Q: What surface of the target does the binder cover?

A: The target is a fungal cyanovirin-N domain-containing protein. The binder, an 82-residue miniprotein, lays its third and fourth helices across several strands and neighbouring loops, where aromatic and aliphatic side chains lie among polar ones. All structures and binding effects here are computed, and none is an experimental measurement.

Q: Here is the target: MQYINLLNLAFLALSYFTLDVVADSGYAASCNSIQIYDSDNVRHWVIFANCREESGIYNVGNAINIGSCFANSGGGLVGRLNGGFDGSCSNIGLSGTILSATCGNGAGGYDSTSIDTNNWIGNYNGVMTCFGQNGL

And here is the starting binder, our first parent sequence: MELSEEQKEELEEKVAEIFELLDLTEEEYEEIKELLENKDFEALILKLIKVAVDRDIFESEEFRRRIRSFKKFVREIEKENE

The two are predicted to dock like this:
Amino acid sequence: MQYINLLNLAFLALSYFTLDVVADSGYAASCNSIQIYDSDNVRHWVIFANCREESGIYNVGNAINIGSCFANSGGGLVGRLNGGFDGSCSNIGLSGTILSATCGNGAGGYDSTSIDTNNWIGNYNGVMTCFGQNGL
Amino acid sequence: MELSEEQKEELEEKVAEIFELLDLTEEEYEEIKELLENKDFEALILKLIKVAVDRDIFESEEFRRRIRSFKKFVREIEKENE
């Protein structure tokens, strides 16, 4: 039976949308020495951590570009693939896993905002990952 | 820890491969040389990656390949010297 009914046009769309965006999470449970680094020359915001592999050995100096993980949405940080938050945010910092920034709100002002990176970054066999984008 | 002559030669080769991609300042070179002489491999790896970020080559496939190869070599020598 190869017949595909037009009744399943909505179901095909639902299967695309509901399962395409799976957030990575939980890296703090198996990563340590979590810190943020900014290159003065290129505005390249990176989180460094030492993350445990399945073997139990740590991948030292694991690093992920967090402009690939977060966006500024109306003055608030949100998780978003290639979100580029650093293009419209300043005063960027990391305390534990909490990323904080001052972000343009689209109305001529700036809002203080924060997001828990542990809800958006996972550790898969020693590599930090967000939205399928791998760190080093 | 003491490295064999084979390990010393391979270490120098792998570091040289990474240096080819990095445009090190004299200060960066001296810091990396000191870390290497002290066999402070964790600090060395972190410094190499920070320089790669500063040079905007962190995302380079070639840099990533060479640094992963270096990390693997370091793990092997640390395991052999336990």

Binder Lys50, in helix 3, rests against target Tyr37 and Phe48. I'd welcome your opinion on whether Lys50Arg pushes the predicted affinity up or down.

A: Neither direction, it seems. Arginine keeps that aromatic packing and adds a hydrogen bond to target Gln35, which apparently counts for little.

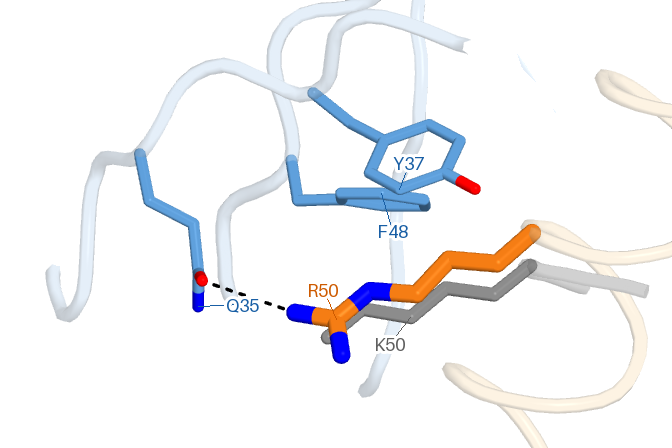
Lys50Arg beside target Gln35, Tyr37 and Phe48, with the old side chain gray, the new one orange and target residues blue. Dashes in these pictures mark polar contacts in a single prediction; the text counts only contacts that most of the models share.

Q: Binder Ile67, in helix 4, contacts target Leu136. How does Ile67Leu alter recognition of the target?

A: Predicted recognition is unchanged. Leucine meets Leu136 too, so either greasy isomer seems to serve.

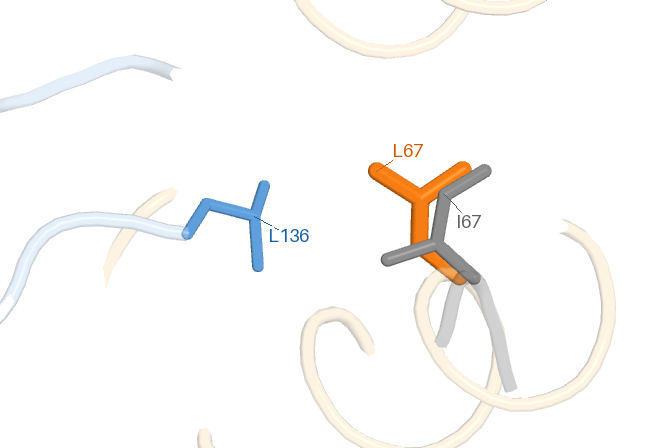
Ile67Leu beside target Leu136.

Q: Binder Asp54, in helix 3, lies against target Tyr37 and hydrogen-bonds to it and Ser39. Is Asp54Asn likely to strengthen binding?

A: No, the prediction is neutral. Asparagine keeps the Tyr37 bond and trades Ser39 for the backbone of target Asp40, suggesting that the negative charge is dispensable.

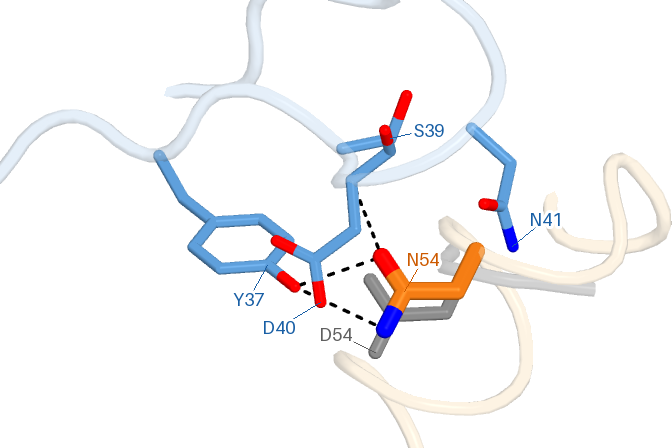
Asp54Asn with target Tyr37, Ser39, Asp40 and Asn41.

Q: Binder Phe58, in the loop between those helices, sits on target Ala63 and Leu136. Does Phe58Tyr move affinity up or down?

A: Neither, in the model. The more polar ring settles on target Val46 instead, and binder Ile67 loses touch with Leu136. The new hydrophobic contact may offset those lost.

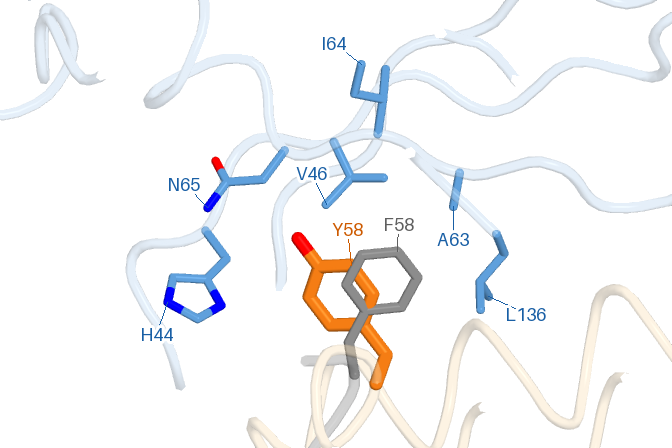
Phe58Tyr among target Val46, Ala63 and Leu136.

Q: Next to that phenylalanine, binder Glu59 grazes target Asn65. How does Phe58Met/Glu59Arg affect recognition?

A: It is predicted to stay much the same. Methionine reaches target Val46 and Leu136, while arginine hydrogen-bonds to target Ser68. A flexible hydrophobic chain can apparently stand in for the ring in this pairing.

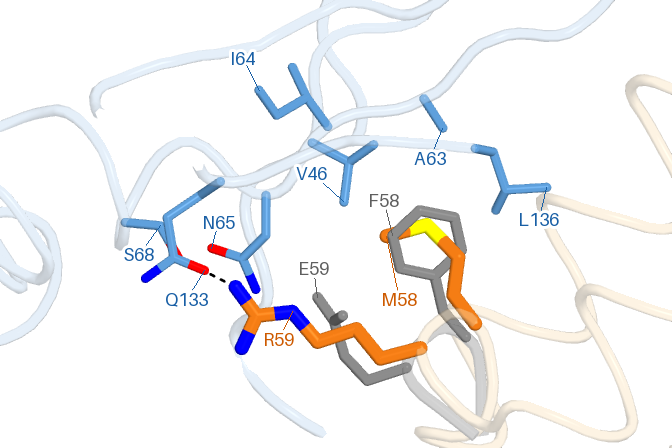
Phe58Met/Glu59Arg with target Val46, Ser68 and Leu136.

Q: Binder Lys71, in helix 4, hydrogen-bonds to target Asn59 and the Val60 backbone. Should Lys71Leu strengthen binding?

A: No, it is predicted to be neutral. Leucine cannot make those bonds and only brushes target Val60 and Gly61. Binder arginines may compensate: Arg75 picks up Asn59, while Arg64 and Arg68 gain bonds to the target backbone at Asn134 and Gly135, respectively.

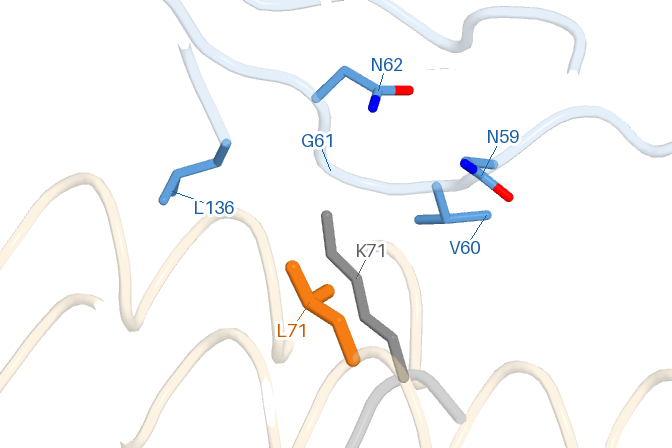
Lys71Leu near target Asn59, Val60 and Gly61.

Q: Binder Glu42, in helix 3, hydrogen-bonds to target Asn50 and leans on Val60. Which way would you expect Glu42Leu to push affinity?

A: Neither way, by the prediction. Leucine gives up the bond but still covers Val60, so the nonpolar contact may be enough. The parent sequence remains the starting design.

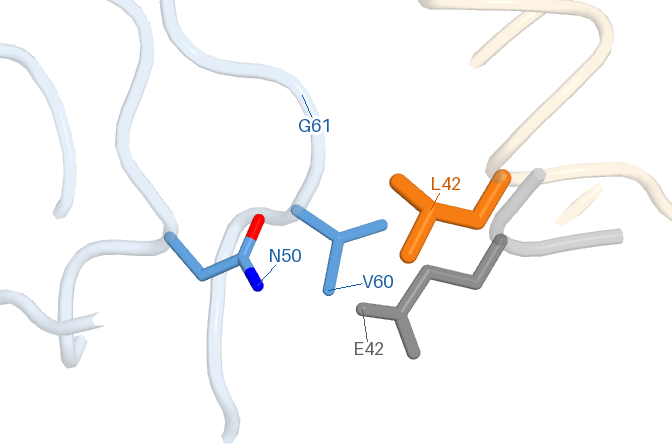
Glu42Leu with target Asn50, Val60 and Gly61.

Q: In helix 3, binder Ile45 skims target Val60 and Gly61, and Ile49 nestles against target Phe48, Gly61 and Leu136. What does Ile45Ala/Ile49Asn do to recognition?

A: Predicted recognition worsens, and the binder shifts on the target. Alanine contacts Val60, and asparagine keeps Phe48 and bonds to the Gly61 backbone, but loses Leu136. A polar amide probably suits this greasy patch poorly, though either replacement could be responsible.

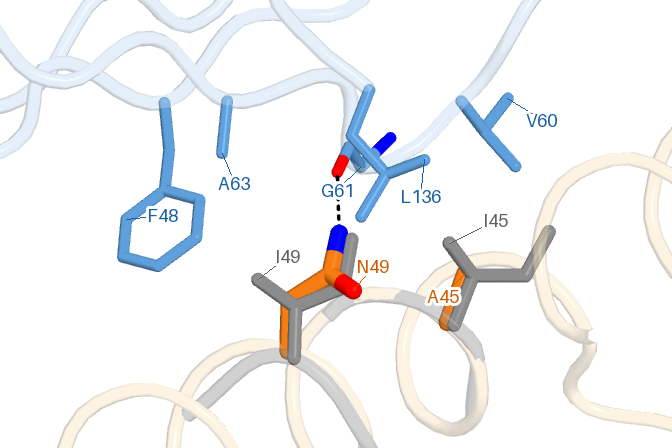
Ile45Ala/Ile49Asn near target Phe48, Val60, Gly61 and Leu136, with the old binder overlaid on the new pose.

Q: Back to binder Lys50, on target Tyr37 and Phe48. Is Lys50Ala likely to tighten binding?

A: No, the model finds little difference. Alanine still touches Tyr37 but no longer reaches Phe48. With arginine also neutral, side-chain length and charge seem unimportant here.

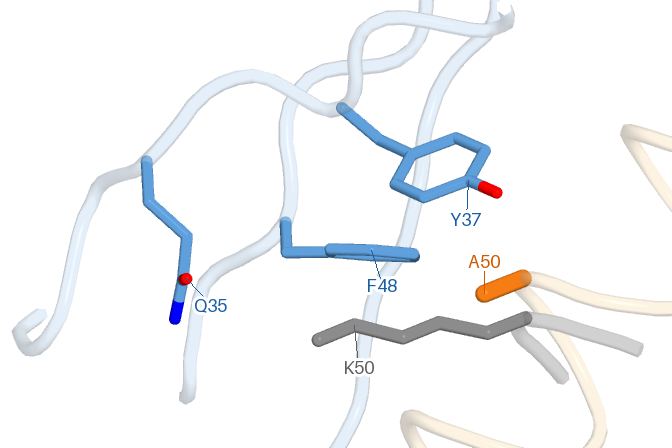
Lys50Ala beside target Gln35, Tyr37 and Phe48.

Q: Binder Asp54 bonds to target Tyr37 and Ser39, while Arg68, in helix 4, lightly touches target Gly135 and Leu136. Does Asp54Glu/Arg68His raise or lower affinity?

A: Neither, as computed. Glutamate loses Ser39 but keeps both the bond and the packing with Tyr37, and histidine makes no lasting contact. As with asparagine, holding Tyr37 may suffice.

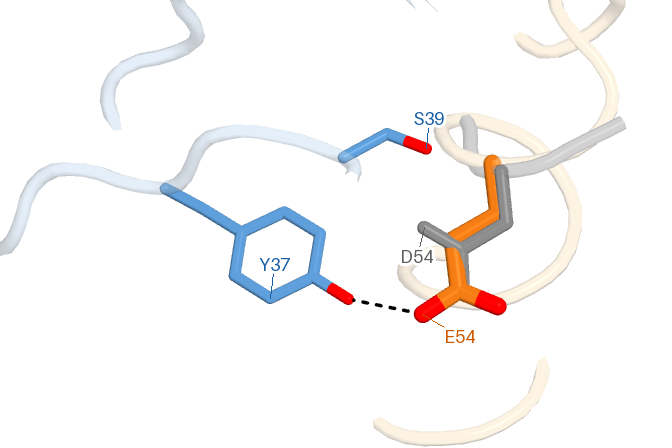
Asp54Glu, from this double mutant, with target Tyr37 and Ser39.

Q: How does Asp54Ser/Phe58Ala alter recognition, given the aspartate's bonds to target Tyr37 and Ser39 and the ring's seat on target Ala63 and Leu136?

A: Recognition worsens in the prediction. Serine merely grazes target Ser39 and Val42, alanine hardly reaches Leu136, and binder Ile67 slips off Leu136. Both side chains are probably too short, but their shares of the loss cannot be separated.

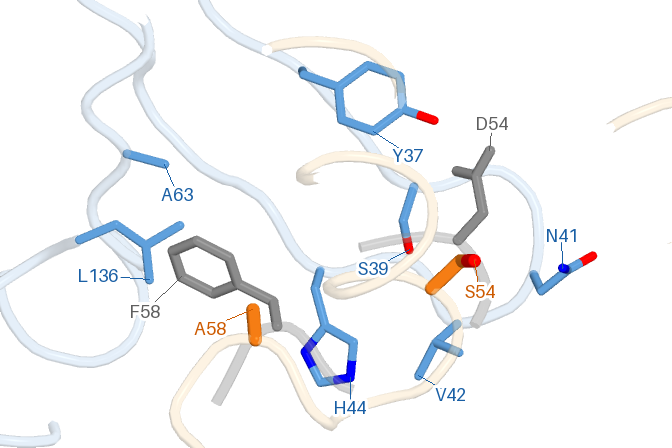
Asp54Ser/Phe58Ala with target Tyr37, Ser39, Val42, Ala63 and Leu136.

Q: Binder Ile45 has only glancing contact with target Val60 and Gly61. Is Ile45Glu likely to strengthen binding?

A: No, it is predicted to weaken it greatly, and the model finds no reliable placement for the binder. A carboxylate here might be stripped of water with no partner to compensate, or might disturb the binder's own packing. Light contact does not make a position free to change.

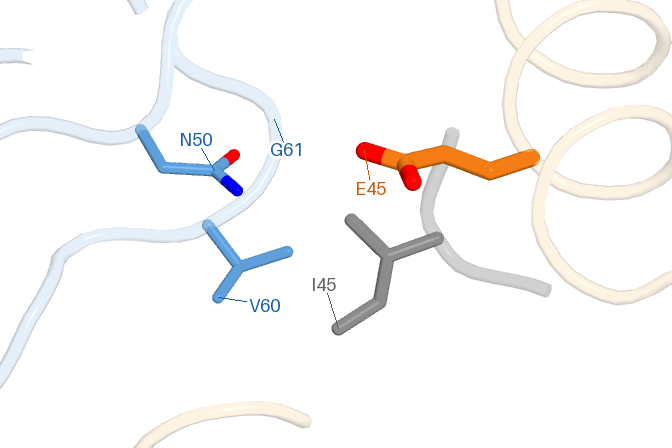
Ile45Glu overlaid on the parent pose, near target Asn50, Val60 and Gly61.

Q: In helix 4, binder Phe63 brushes target Leu136, and Arg64 lies against it while bonding to the target's Gly135 backbone. Does Phe63Met/Arg64Met send affinity up or down?

A: Down, in the prediction. Met63 makes no stable contact, and Met64 keeps Leu136 but loses the backbone bond, although binder Arg68 now bonds to Gly135. The cost could come from losing either arginine's polar tip or the ring's support within the binder.

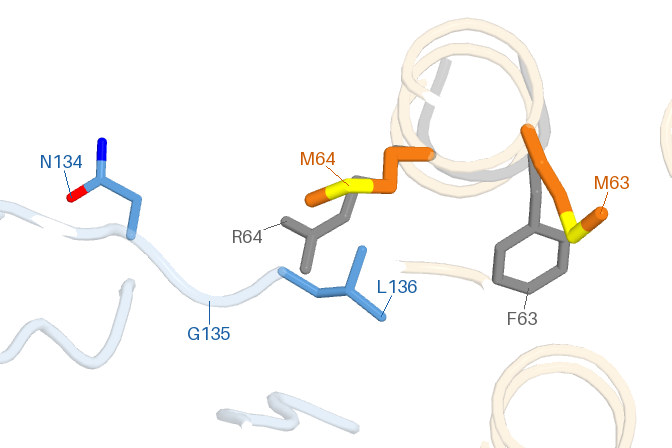
Phe63Met/Arg64Met beside target Asn134, Gly135 and Leu136.

Q: Binder Arg75, in helix 4, forms a salt bridge with target Glu53, and Phe58 covers target Ala63 and Leu136. How does Phe58Ile/Arg75Gly change recognition?

A: Modelled recognition holds steady. Isoleucine moves to target His44, and the salt bridge disappears. That bridge seems expendable, though new bonds from binder Arg64 and Arg68 to the target backbone may mask a cost.

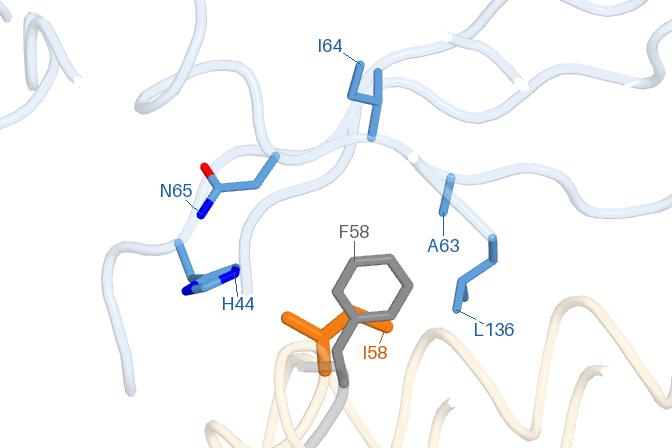
Phe58Ile, from this double mutant, with target His44, Ala63 and Leu136.

Q: Binder Glu59 skims target Asn65, and Lys71 bonds to target Asn59 and the Val60 backbone. Would Glu59Arg/Lys71Leu strengthen binding?

A: No, predicted binding is far weaker, with no dependable binding position. Yet Lys71Leu was tolerated alone, and Glu59Arg alongside Phe58Met. The contacts don't explain this, and it warns that tolerated replacements may not combine safely.

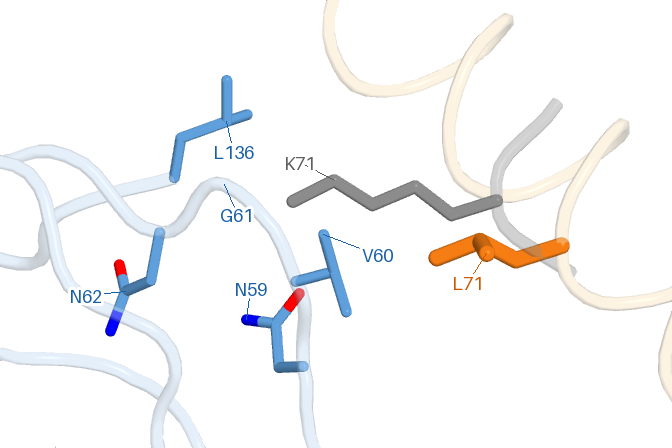
Lys71Leu, from this double mutant, overlaid on the parent pose near target Asn59, Val60 and Gly61.

Q: Binder Leu46, in helix 3, rests on target Phe48. I'd welcome your view on whether Leu46Asn pushes affinity up or down.

A: Up, the model predicts, and this mutant becomes the parent sequence. Asparagine also rests on Phe48, so the contacts offer no clear reason. Perhaps a small amide suits a spot near both the ring and the target's polar backbone.

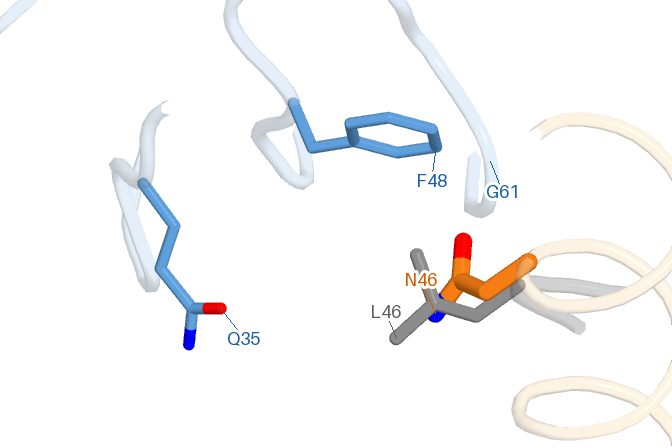
Leu46Asn with target Gln35, Phe48 and Gly61.

Q: In this parent, binder Arg64 lies on target Leu136, while Lys71 touches target Gly61 and bonds to Asn59 and the Val60 and Gly61 backbone. How does Arg64Met/Lys71Val affect recognition?

A: Predicted recognition worsens sharply, and the binder cannot be placed with confidence. Neither new side chain can donate a hydrogen bond, so helix 4 may lose too much polar anchoring. Both mutants containing Arg64Met fare worse, but neither isolates it. The parent sequence stays.

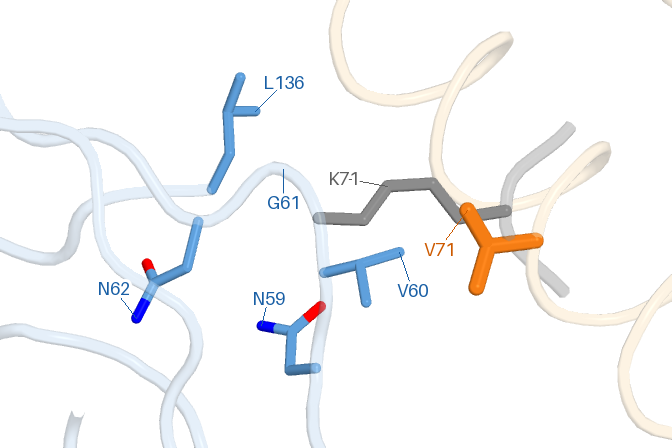
Lys71Val, from this double mutant, overlaid on the parent pose near target Asn59, Val60 and Gly61.

Q: Binder Ile49 contacts target Phe48, Gly61 and Leu136, and Phe58 contacts target Ala63 and Leu136. Is Ile49Val/Phe58Leu likely to strengthen binding?

A: Yes, the model favors it, and both replacements join Leu46Asn in the parent sequence. Valine keeps Phe48 and Leu136, and leucine spans target Val46 and Ala63. Binder Ile45 now settles on target Val60, binder Val53 reaches Phe48, and binder Asn46 bonds to the Gly61 backbone. Smaller side chains that remain hydrophobic may let helix 3 seat more closely, though neither replacement can claim the gain alone.

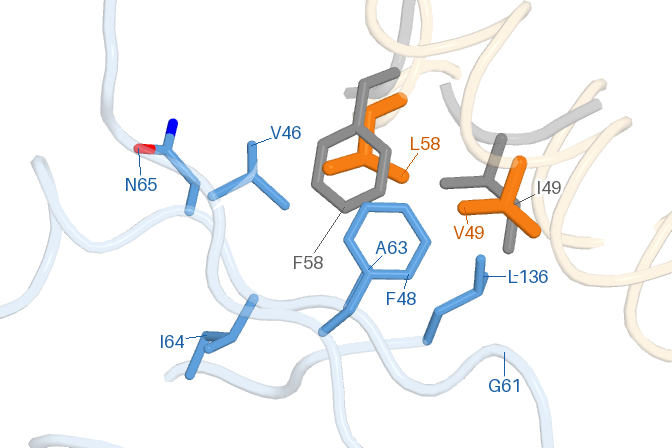
Ile49Val/Phe58Leu among target Val46, Phe48, Gly61, Ala63 and Leu136.

Q: Binder Glu59 still only grazes target Asn65. Does Glu59Tyr take affinity up or down?

A: Down, as modelled, so the parent sequence stands. Tyrosine lies against target Asn65 and Gly135 and bonds to the Asn65 backbone. These added contacts don't account for the loss, and they show that touching more of the target need not help.

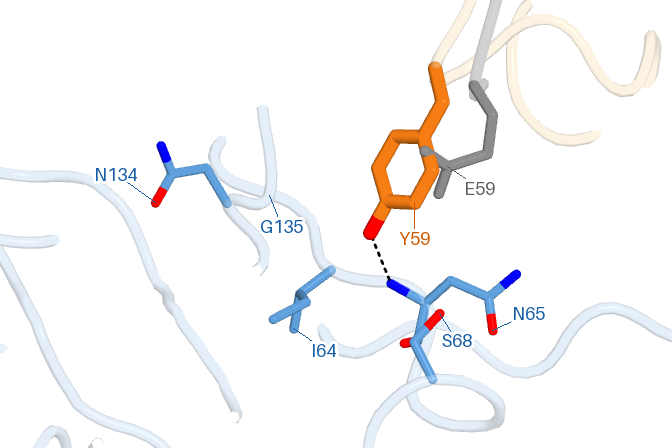
Glu59Tyr near target Asn65, Ser68 and Gly135.

Q: Which design comes out best overall?

A: Leu46Asn/Ile49Val/Phe58Leu, which is predicted to bind far better than the starting design, with a confidently modelled interface.

Its sequence is: MELSEEQKEELEEKVAEIFELLDLTEEEYEEIKELLENKDFEALINKLVKVAVDRDILESEEFRRRIRSFKKFVREIEKENE

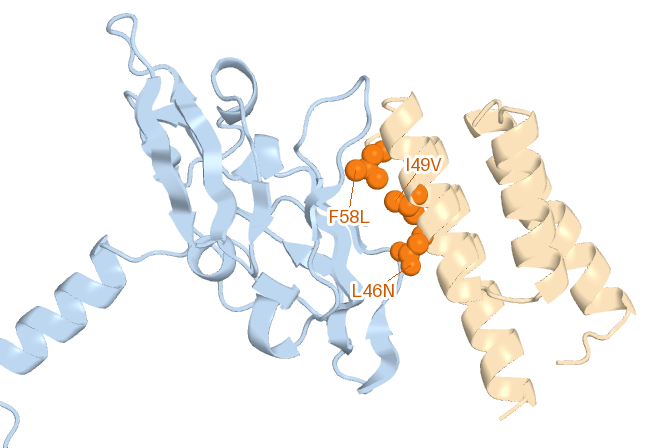
The final complex, with the target pale blue, the binder pale orange and side chains that differ from the start as orange spheres.

Q: So what does this target want from a binder?

A: The predictions favor moderately sized hydrophobic side chains over the target's Tyr37, Val46, Phe48, Val60, Ala63 and Leu136, supplied by binder Ile45, Val49, Val53, Leu58 and Ile67. Around them, they favor polar partners: binder Asn46 for the target's Gly61 backbone, and a residue at binder position 54 that can hydrogen-bond to target Tyr37. Helix 4 does best to keep Arg64 facing the target's Asn134 and Gly135 backbone, and Lys71 facing target Asn59 and the Val60 and Gly61 backbone. Binder positions 42, 50, 68 and 75 appear more forgiving.

The predictions argue against glutamate at binder position 45 and tyrosine at 59. They also disfavor pairing alanine at 45 with asparagine at 49, shortening 54 and 58 together, putting methionine at both 63 and 64, and giving up Lys71 together with either Arg64 or Glu59.